# A minibinder for a bacterial DUF2442 domain

The target is a bacterial DUF2442 domain-containing protein.

Target sequence: MSTAIEIVEARLNRIEVTDIEITAFLSDGRRISVPLAWSWRLSDATPKQRQNYEIIGNGQGIHWPDIDEDISVEGMLLGIPARHRQFSFA

Starting binder sequence: SEEDERFFEKLLERIQERLGLSDEQATAIATFYSAIRRMRGLDEDSPEYQRARAERIAAHAAMRELGVDFGEDIAEAEEIFKEVAAEMAAQ

Predicted structure:
Amino acid sequence: MSTAIEIVEARLNRIEVTDIEITAFLSDGRRISVPLAWSWRLSDATPKQRQNYEIIGNGQGIHWPDIDEDISVEGMLLGIPARHRQFSFA
Amino acid sequence: SEEDERFFEKLLERIQERLGLSDEQATAIATFYSAIRRMRGLDEDSPEYQRARAERIAAHAAMRELGVDFGEDIAEAEEIFKEVAAEMAAQ
């Protein structure tokens, strides 16, 4: 196996949403947490609304229908909390 | 409560120590996380929960208005929140 393409290959197995964080558990074994405060919609949502989500795009993203919010796995990976938010995310 | 006030003061002091923020920015962040902590112990239907939730929402909006960096500053502030919460629980 001489060629490895590491482009958006990680998919969500599941997520955990708390009152301060979203944690994604990825198919390649990685785990990433981002602050809930990054999304004003998720931050202002009720606990019930936060738990009402759908994994979409065959594991590439998450949609919260009650608050019309979407987060992509790529967006979580690129939005590193210890670094500046200098990249655009959808 | 006295415990809630102690938590807020400790959190605010730590944020001010570790982050180069204005007093207004640090206060908004401390208010945001303190409200979250208060909500954890309250019934969602209670007036106290709704007041804390309203404070949380207002503080979040203030953080945006005051130009808080929602990447680096919030990530560090969240870590500080977890540290202070653990310290208070151990007392």
């Amino acid at each position: 196996m001489s060629t490895a393409i590491e482009i958006v290959e990680a998919r969500l197995n599941r997520i955990e949403v708390t009152d301060i964080e979203i944690t994604a558990f990825l198919s390649d074994g990685r785990r990433i947490s981002v602050p809930l405060a990054w999304s004003w919609r998720l931050s202002d949502a009720t606990p019930k609304q936060r738990q009402n989500y759908e994994i979409i795009g065959n594991g590439q993203g998450i949609h919260w229908p009650d608050i019309d919010e979407d987060i992509s796995v790529e967006g979580m990976l690129l939005g590193i909390p210890a670094r500046h938010r200098q990249f655009s995310f959808a | 409560s006295e415990e809630d006030e102690r938590f807020f003061e400790k959190l605010l002091e730590r944020i001010q120590e570790r982050l180069g923020l204005s007093d207004e920015q640090a206060t908004a962040i401390a208010t945001f996380y303190s409200a979250i902590r208060r909500m954890r112990g309250l019934d969602e239907d209670s007036p106290e929960y709704q007041r804390a939730r309203a404070e949380r929402i207002a503080a979040h909006a203030a953080m945006r208005e005051l130009g808080v960096d929602f990447g680096e500053d919030i990530a560090e502030a969240e870590e500080i929140f977890k540290e202070v919460a653990a310290e208070m629980a151990a007392q």

All structures and binding changes described here came from computational prediction, and none was measured.

## Helix 4 and the contacts of helices 2 and 3

The first round put leucine in place of Glu78, in the binder's helix 4, and gave a predicted gain in affinity. The glutamate had lain against the target's Ile20 and Glu21, bringing like charges together. Leucine kept both contacts and also reached the target's Pro35, although the binder's Arg56 lost a hydrogen bond to the backbone of the target's Asp19. Relief of the repulsion and better nonpolar packing probably both helped. This variant became the parent.

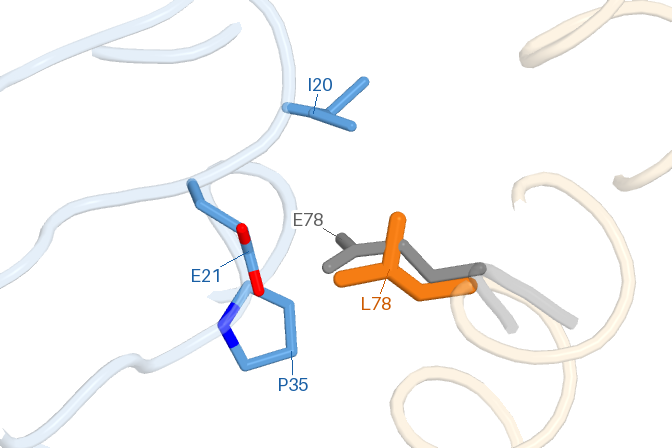
Leucine in place of Glu78 beside the target's Ile20, Glu21 and Pro35, with the old side chain gray, the new one orange and target residues blue. These views use one predicted model apiece and draw its polar contacts as dashes; the description keeps to bonds found in a majority of the models.

Glutamine in place of Arg53, in helix 3, left predicted affinity about where it was. The arginine had donated a hydrogen bond to the backbone of the target's Asp44, while the shorter glutamine made no lasting contact. That bond appeared dispensable, and the parent was kept.

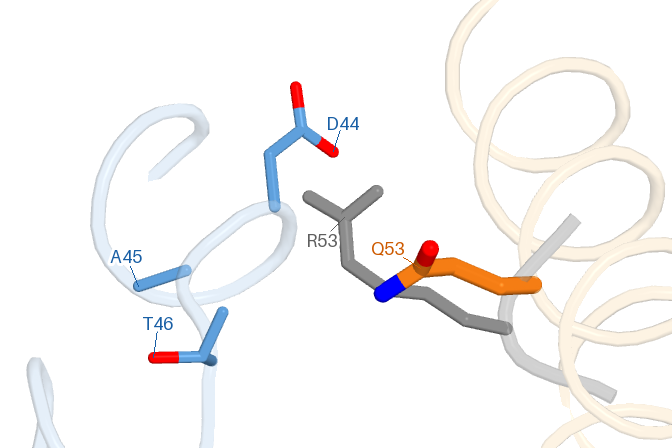
Glutamine in place of Arg53, with the target's Asp44, Ala45 and Thr46.

With alanine in place of Tyr33, in helix 2, the calculation returned a large loss. The tyrosine had rested against the target's Ile20, but the variant could not be placed on the target with confidence. Removing the ring may have taken away nonpolar cover for Ile20, or support for the binder's own fold. The mutation was dropped.

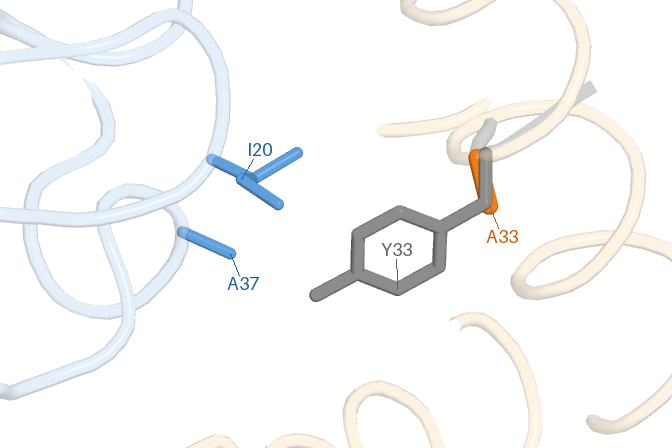
Alanine in place of Tyr33, overlaid on the parent's pose, with the target's Ile20 and Ala37.

Glutamate in place of Arg40, also in helix 2, was expected to reduce affinity and was not kept. Arginine had formed a salt bridge with the target's Asp19, whereas glutamate found no stable partner. The binder's Ile36 also came away from Asp19, and the return of the Arg56 bond to that residue's backbone did not compensate. The likely cause was an acid facing another acid where there had been attraction.

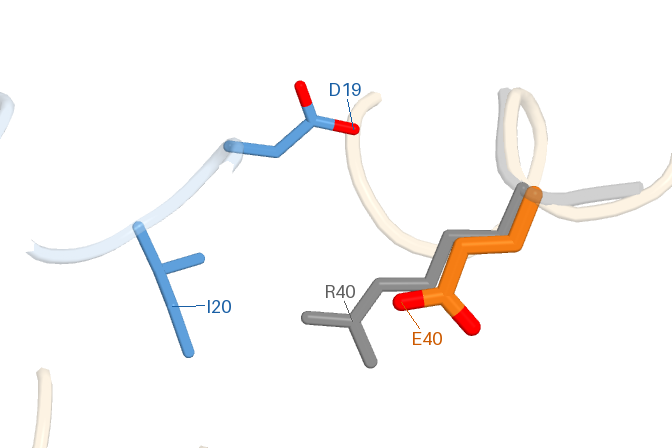
Glutamate in place of Arg40, with the target's Asp19 and Ile20.

Phenylalanine in place of Arg53 was disfavored by the calculation. The ring gave up the bond to the target's Asp44 backbone and settled on its Thr46. Elsewhere, the binder's Arg56, His60 and Arg64 gained contacts with the target's Ala45 backbone, Ser43 and Trp40, respectively. Since glutamine had lost the same hydrogen bond harmlessly, the bulky ring may have nudged helix 3 into a poorer fit. Arg53 stayed.

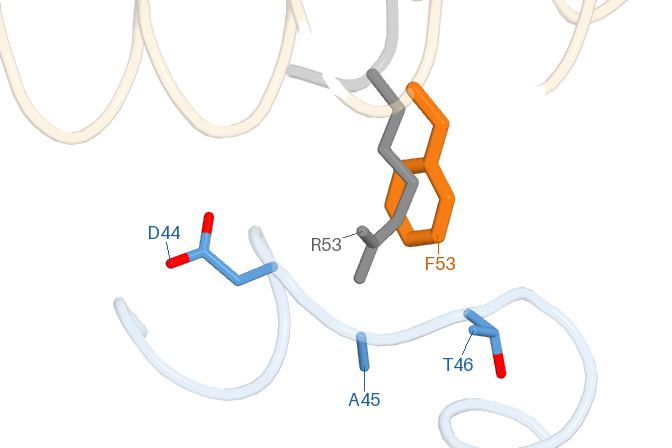
Phenylalanine in place of Arg53, with the target's Asp44, Ala45 and Thr46.

## The loop after helix 2 and the patch around the target's Ile20

Aspartate in place of the binder's Glu44 made no appreciable difference to predicted affinity. This loop residue had only grazed the target's Pro47, and the shorter acid made no persistent contact. There seemed to be little to lose here, and the parent stood.

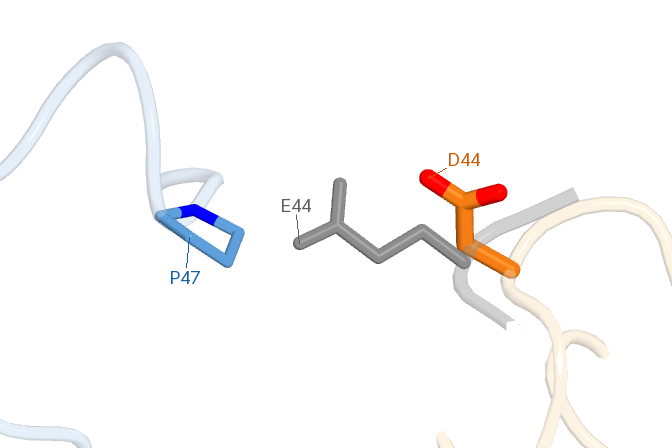
Aspartate in place of the binder's Glu44, with the target's Pro47.

The calculation was similarly indifferent to leucine in place of Ile36, in helix 2. Both isomers lay against the target's Asp19 and Ile20, so either aliphatic shape seemed to serve. The binder's Tyr33 lost its contact with Ile20 at no evident cost, hinting that the tyrosine mattered for more than that contact. Isoleucine was retained.

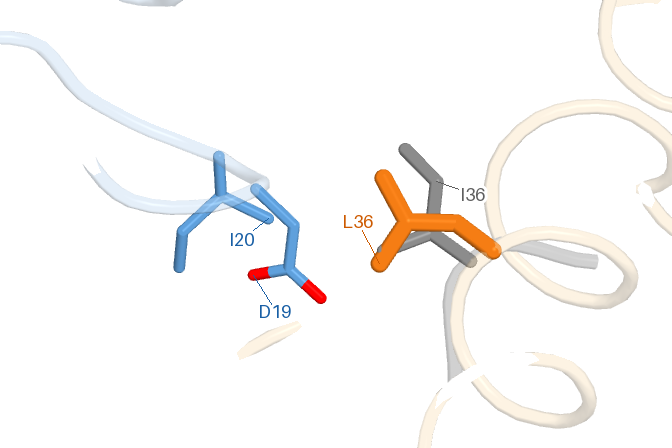
Leucine in place of Ile36, with the target's Asp19 and Ile20.

Valine in place of the binder's Glu44 produced neither a predicted gain nor a loss, and was set aside. Like aspartate, it did not maintain the glancing contact with the target's Pro47. With shortening and removal of the charge both tolerated, the position looked peripheral.

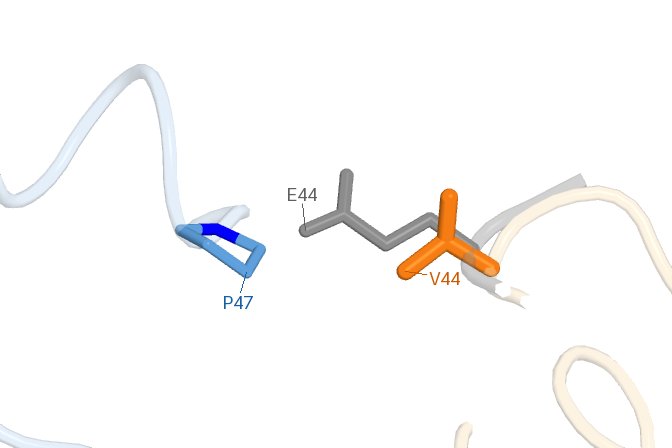
Valine in place of the binder's Glu44, with the target's Pro47.

Phenylalanine in place of Lys82, in helix 4, was expected to reduce affinity sharply. The lysine had formed a salt bridge with the target's Glu21, and the variant yielded no reliable binding pose. An aromatic ring cannot balance that charge, and it may also have crowded the site. The parent kept its lysine.

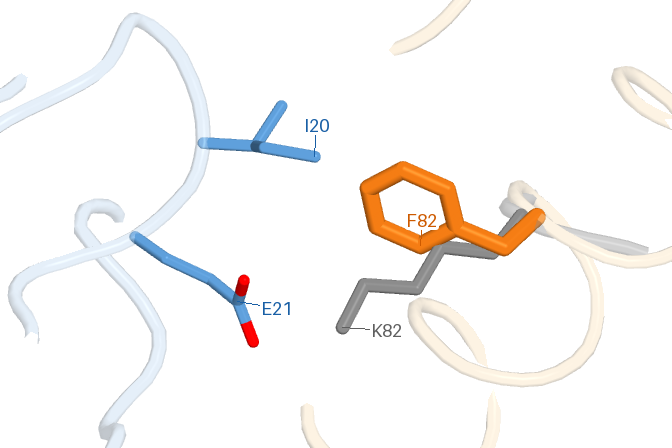
Phenylalanine in place of Lys82, overlaid on the parent's pose, with the target's Ile20 and Glu21.

A large predicted loss followed from phenylalanine in place of Arg40. The salt bridge to the target's Asp19 was no longer possible, and the binder's placement became uncertain. Glutamate had also broken that pair, at a smaller cost, so a bulky, greasy ring beside the carboxylate presumably added a penalty of its own. Arginine remained.

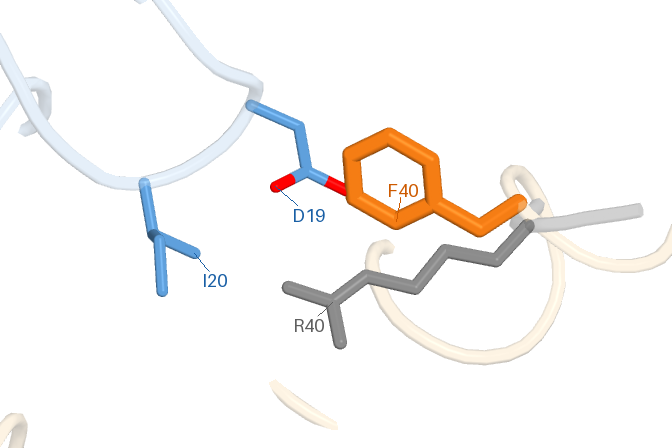
Phenylalanine in place of Arg40, overlaid on the parent's pose, with the target's Asp19 and Ile20.

## Around the target's Pro47, Pro35 and Ala37

Tryptophan in place of Tyr49, in helix 3, was neutral in the calculation and was not adopted. The tyrosine had just brushed the target's Pro47, and the larger indole packed against it properly. Aromatic rings often sit well on proline, but this edge of the interface apparently had little to offer.

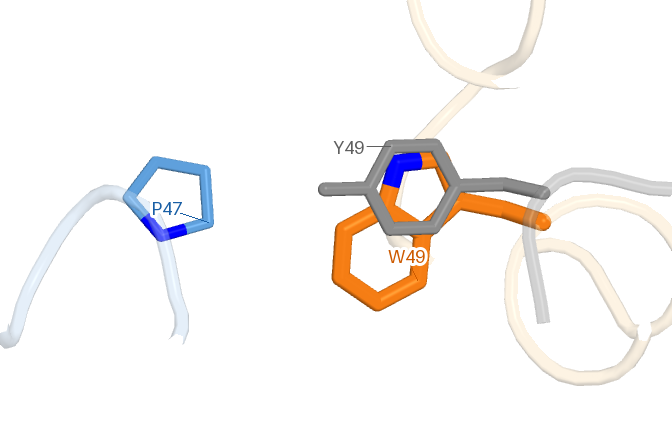
Tryptophan in place of Tyr49, with the target's Pro47.

Phenylalanine in place of Leu78 was strongly disfavored by the calculation. Leucine had spanned the target's Ile20, Glu21 and Pro35, whereas the ring held Glu21 and Pro35 but lost Ile20. The binder's His60 also left the side chain of the target's Ala37. The binder's Glu79 moved away from the like charge of Glu21, which was evidently not enough to help. The ring was probably too large or rigid to seat here, and it was discarded.

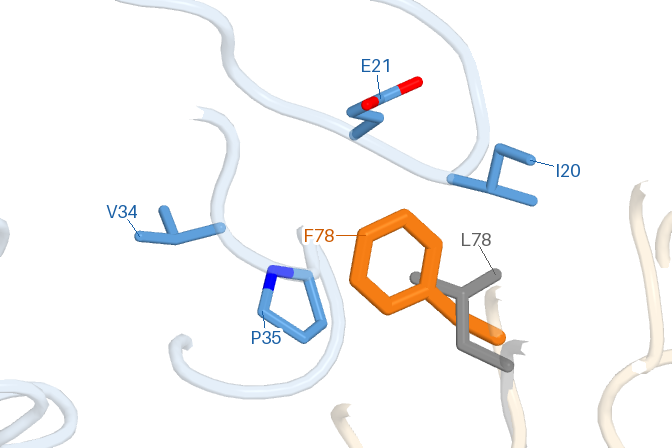
Phenylalanine in place of Leu78, with the target's Ile20, Glu21, Val34 and Pro35.

Alanine in place of Leu78 gave a predicted loss, though a smaller one than phenylalanine. Its methyl group kept none of leucine's contacts with the target, and the binder's His60 again lost its packing on the target's Ala37. The site seemed to need filling, but to tolerate a gap better than an oversized occupant. Leucine stayed in the parent.

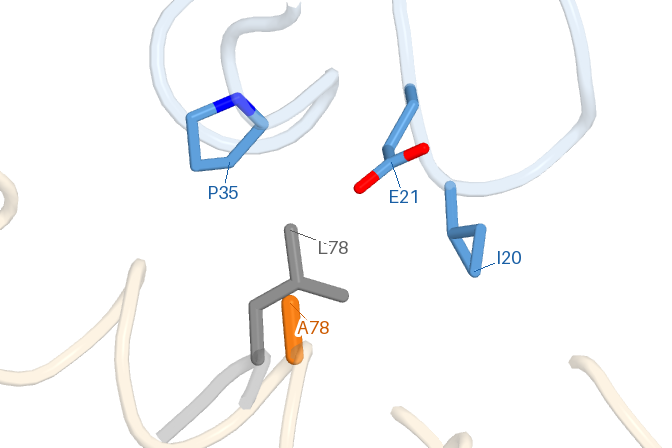
Alanine in place of Leu78, with the target's Ile20, Glu21 and Pro35.

Valine in place of His60, in helix 3, was expected to reduce affinity greatly and was rejected. Histidine had hydrogen-bonded to the backbone of the target's Ala37 while packing against Ala37 and Trp40. Valine, short and unable to form that bond, lost its hold on the target, and a new contact from the binder's Arg64 to Trp40 did not rescue it. The imidazole probably suited this spot by offering a flat face and a polar edge together.

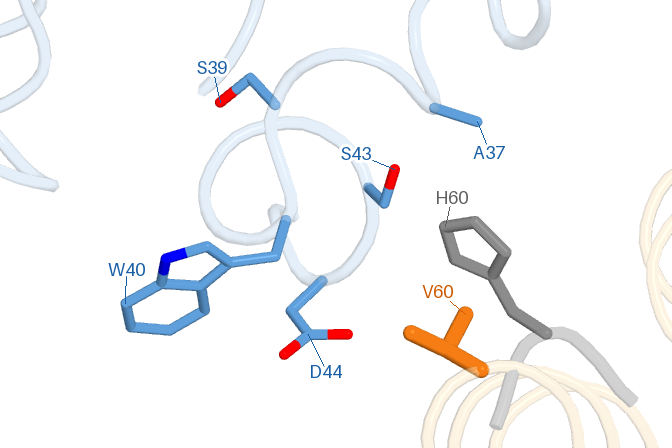
Valine in place of His60, with the target's Ala37, Ser39, Trp40, Ser43 and Asp44.

With tryptophan in place of Ala75, early in helix 4, predicted affinity was essentially unchanged. Alanine had made only slight contact with the target's Pro35, while the indole spread across its Val34, Pro35 and Trp38. The contacts did not explain why this brought no benefit. The parent was left as it was.

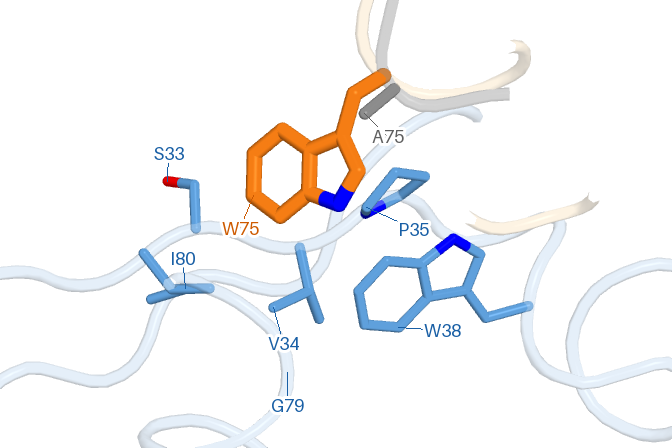
Tryptophan in place of Ala75, with the target's Ser33, Val34, Pro35, Trp38, Gly79 and Ile80.

## Near the target's Asp44, Asp19 and Trp38

Glutamine in place of Ile57, in helix 3, was expected to enhance affinity. Both side chains lay against the target's Asp44, but an amide is plausibly a better neighbor for a carboxylate than a hydrocarbon is. The binder's Ala61 and Arg64 also came to rest on the target's Trp40. The Arg64 contact had appeared in disfavored variants too, so it was unlikely to be the whole explanation. The design with Gln57 and Leu78 became the new parent.

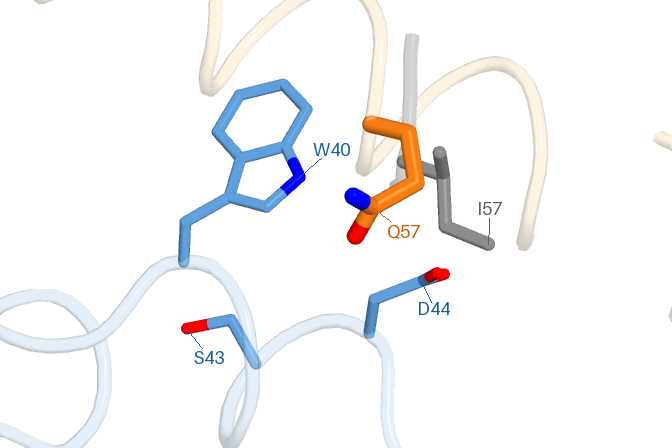
Glutamine in place of Ile57, with the target's Trp40, Ser43 and Asp44.

Histidine in place of Ile36 led to a predicted loss. It kept isoleucine's packing on the target's Asp19 and Ile20 and added hydrogen bonds to the side chain and backbone of Asp19. The binder's Phe32 and Phe70 also reached the target's Ser43 and Pro81, respectively. However, the binder's Tyr33 left Ile20, and its Ala61 and Arg64 left the target's Trp40. Leucine had shed the same Tyr33 contact without penalty, so burying a polar ring or shifting helix 3 was the likelier cost. The mutation was not carried forward.

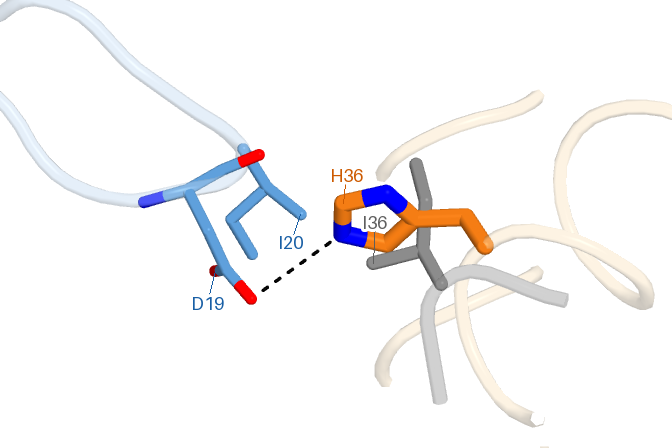
Histidine in place of Ile36, with the target's Asp19 and Ile20.

Proline in place of Ala75 was favored by the calculation and was kept. It turned alanine's slight touch on the target's Pro35 into real packing, and the binder's Phe70, in the preceding loop, gained packing against the target's Trp38. Proline is often comfortable near the start of a helix. Because tryptophan's broader contact had achieved nothing, the gain may have come from a compact fit and a stiffer backbone.

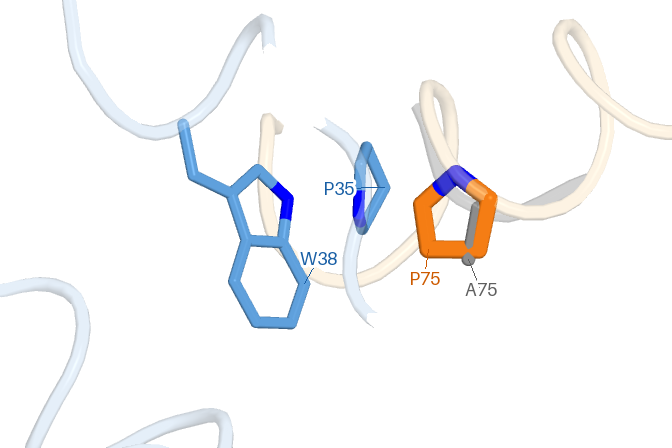
Proline in place of Ala75, with the target's Pro35 and Trp38.

## What the target wants from a binder

The best design carried Gln57, Pro75 and Leu78. It had a confidently modelled interface and a large predicted gain in affinity over the starting binder.

Final binder sequence: SEEDERFFEKLLERIQERLGLSDEQATAIATFYSAIRRMRGLDEDSPEYQRARAERQAAHAAMRELGVDFGEDIPEALEIFKEVAAEMAAQ

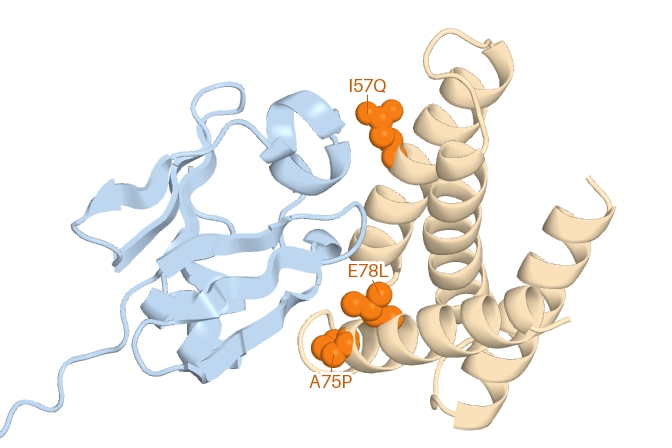
The final complex, with the target pale blue, the binder pale orange and the side chains that differ from the start as orange spheres.

The predictions favored nonpolar packing of the right size around the target's Ile20 and Pro35. On the binder, that meant leucine at 78, isoleucine or leucine at 36, tyrosine at 33 and proline at 75. The binder's Ile74 and Phe81 completed this surface but were never varied. Around the target's Ala37 and Trp40, the calculation preferred His60, with its ring and backbone-directed hydrogen bond. The untested binder residues Phe32 and Phe70 also lay against Ala37.

The target's acids were best met by basic or polar partners: Arg40 for Asp19, Lys82 for Glu21 and Gln57 for Asp44. In the final model, Gln57 hydrogen-bonded to that aspartate, and the binder's Arg53 and Arg56 formed salt bridges with it. Binder positions 44 and 49, near the target's Pro47, were indifferent to the mutations tried.

The predictions argued against acids at binder positions 40 and 78, phenylalanine at 40, 53, 78 or 82, histidine at 36, and small side chains at 33, 60 or 78. Added contact alone did not bring a predicted gain, and the favored side chains were those whose size and polarity suited the surface opposite them.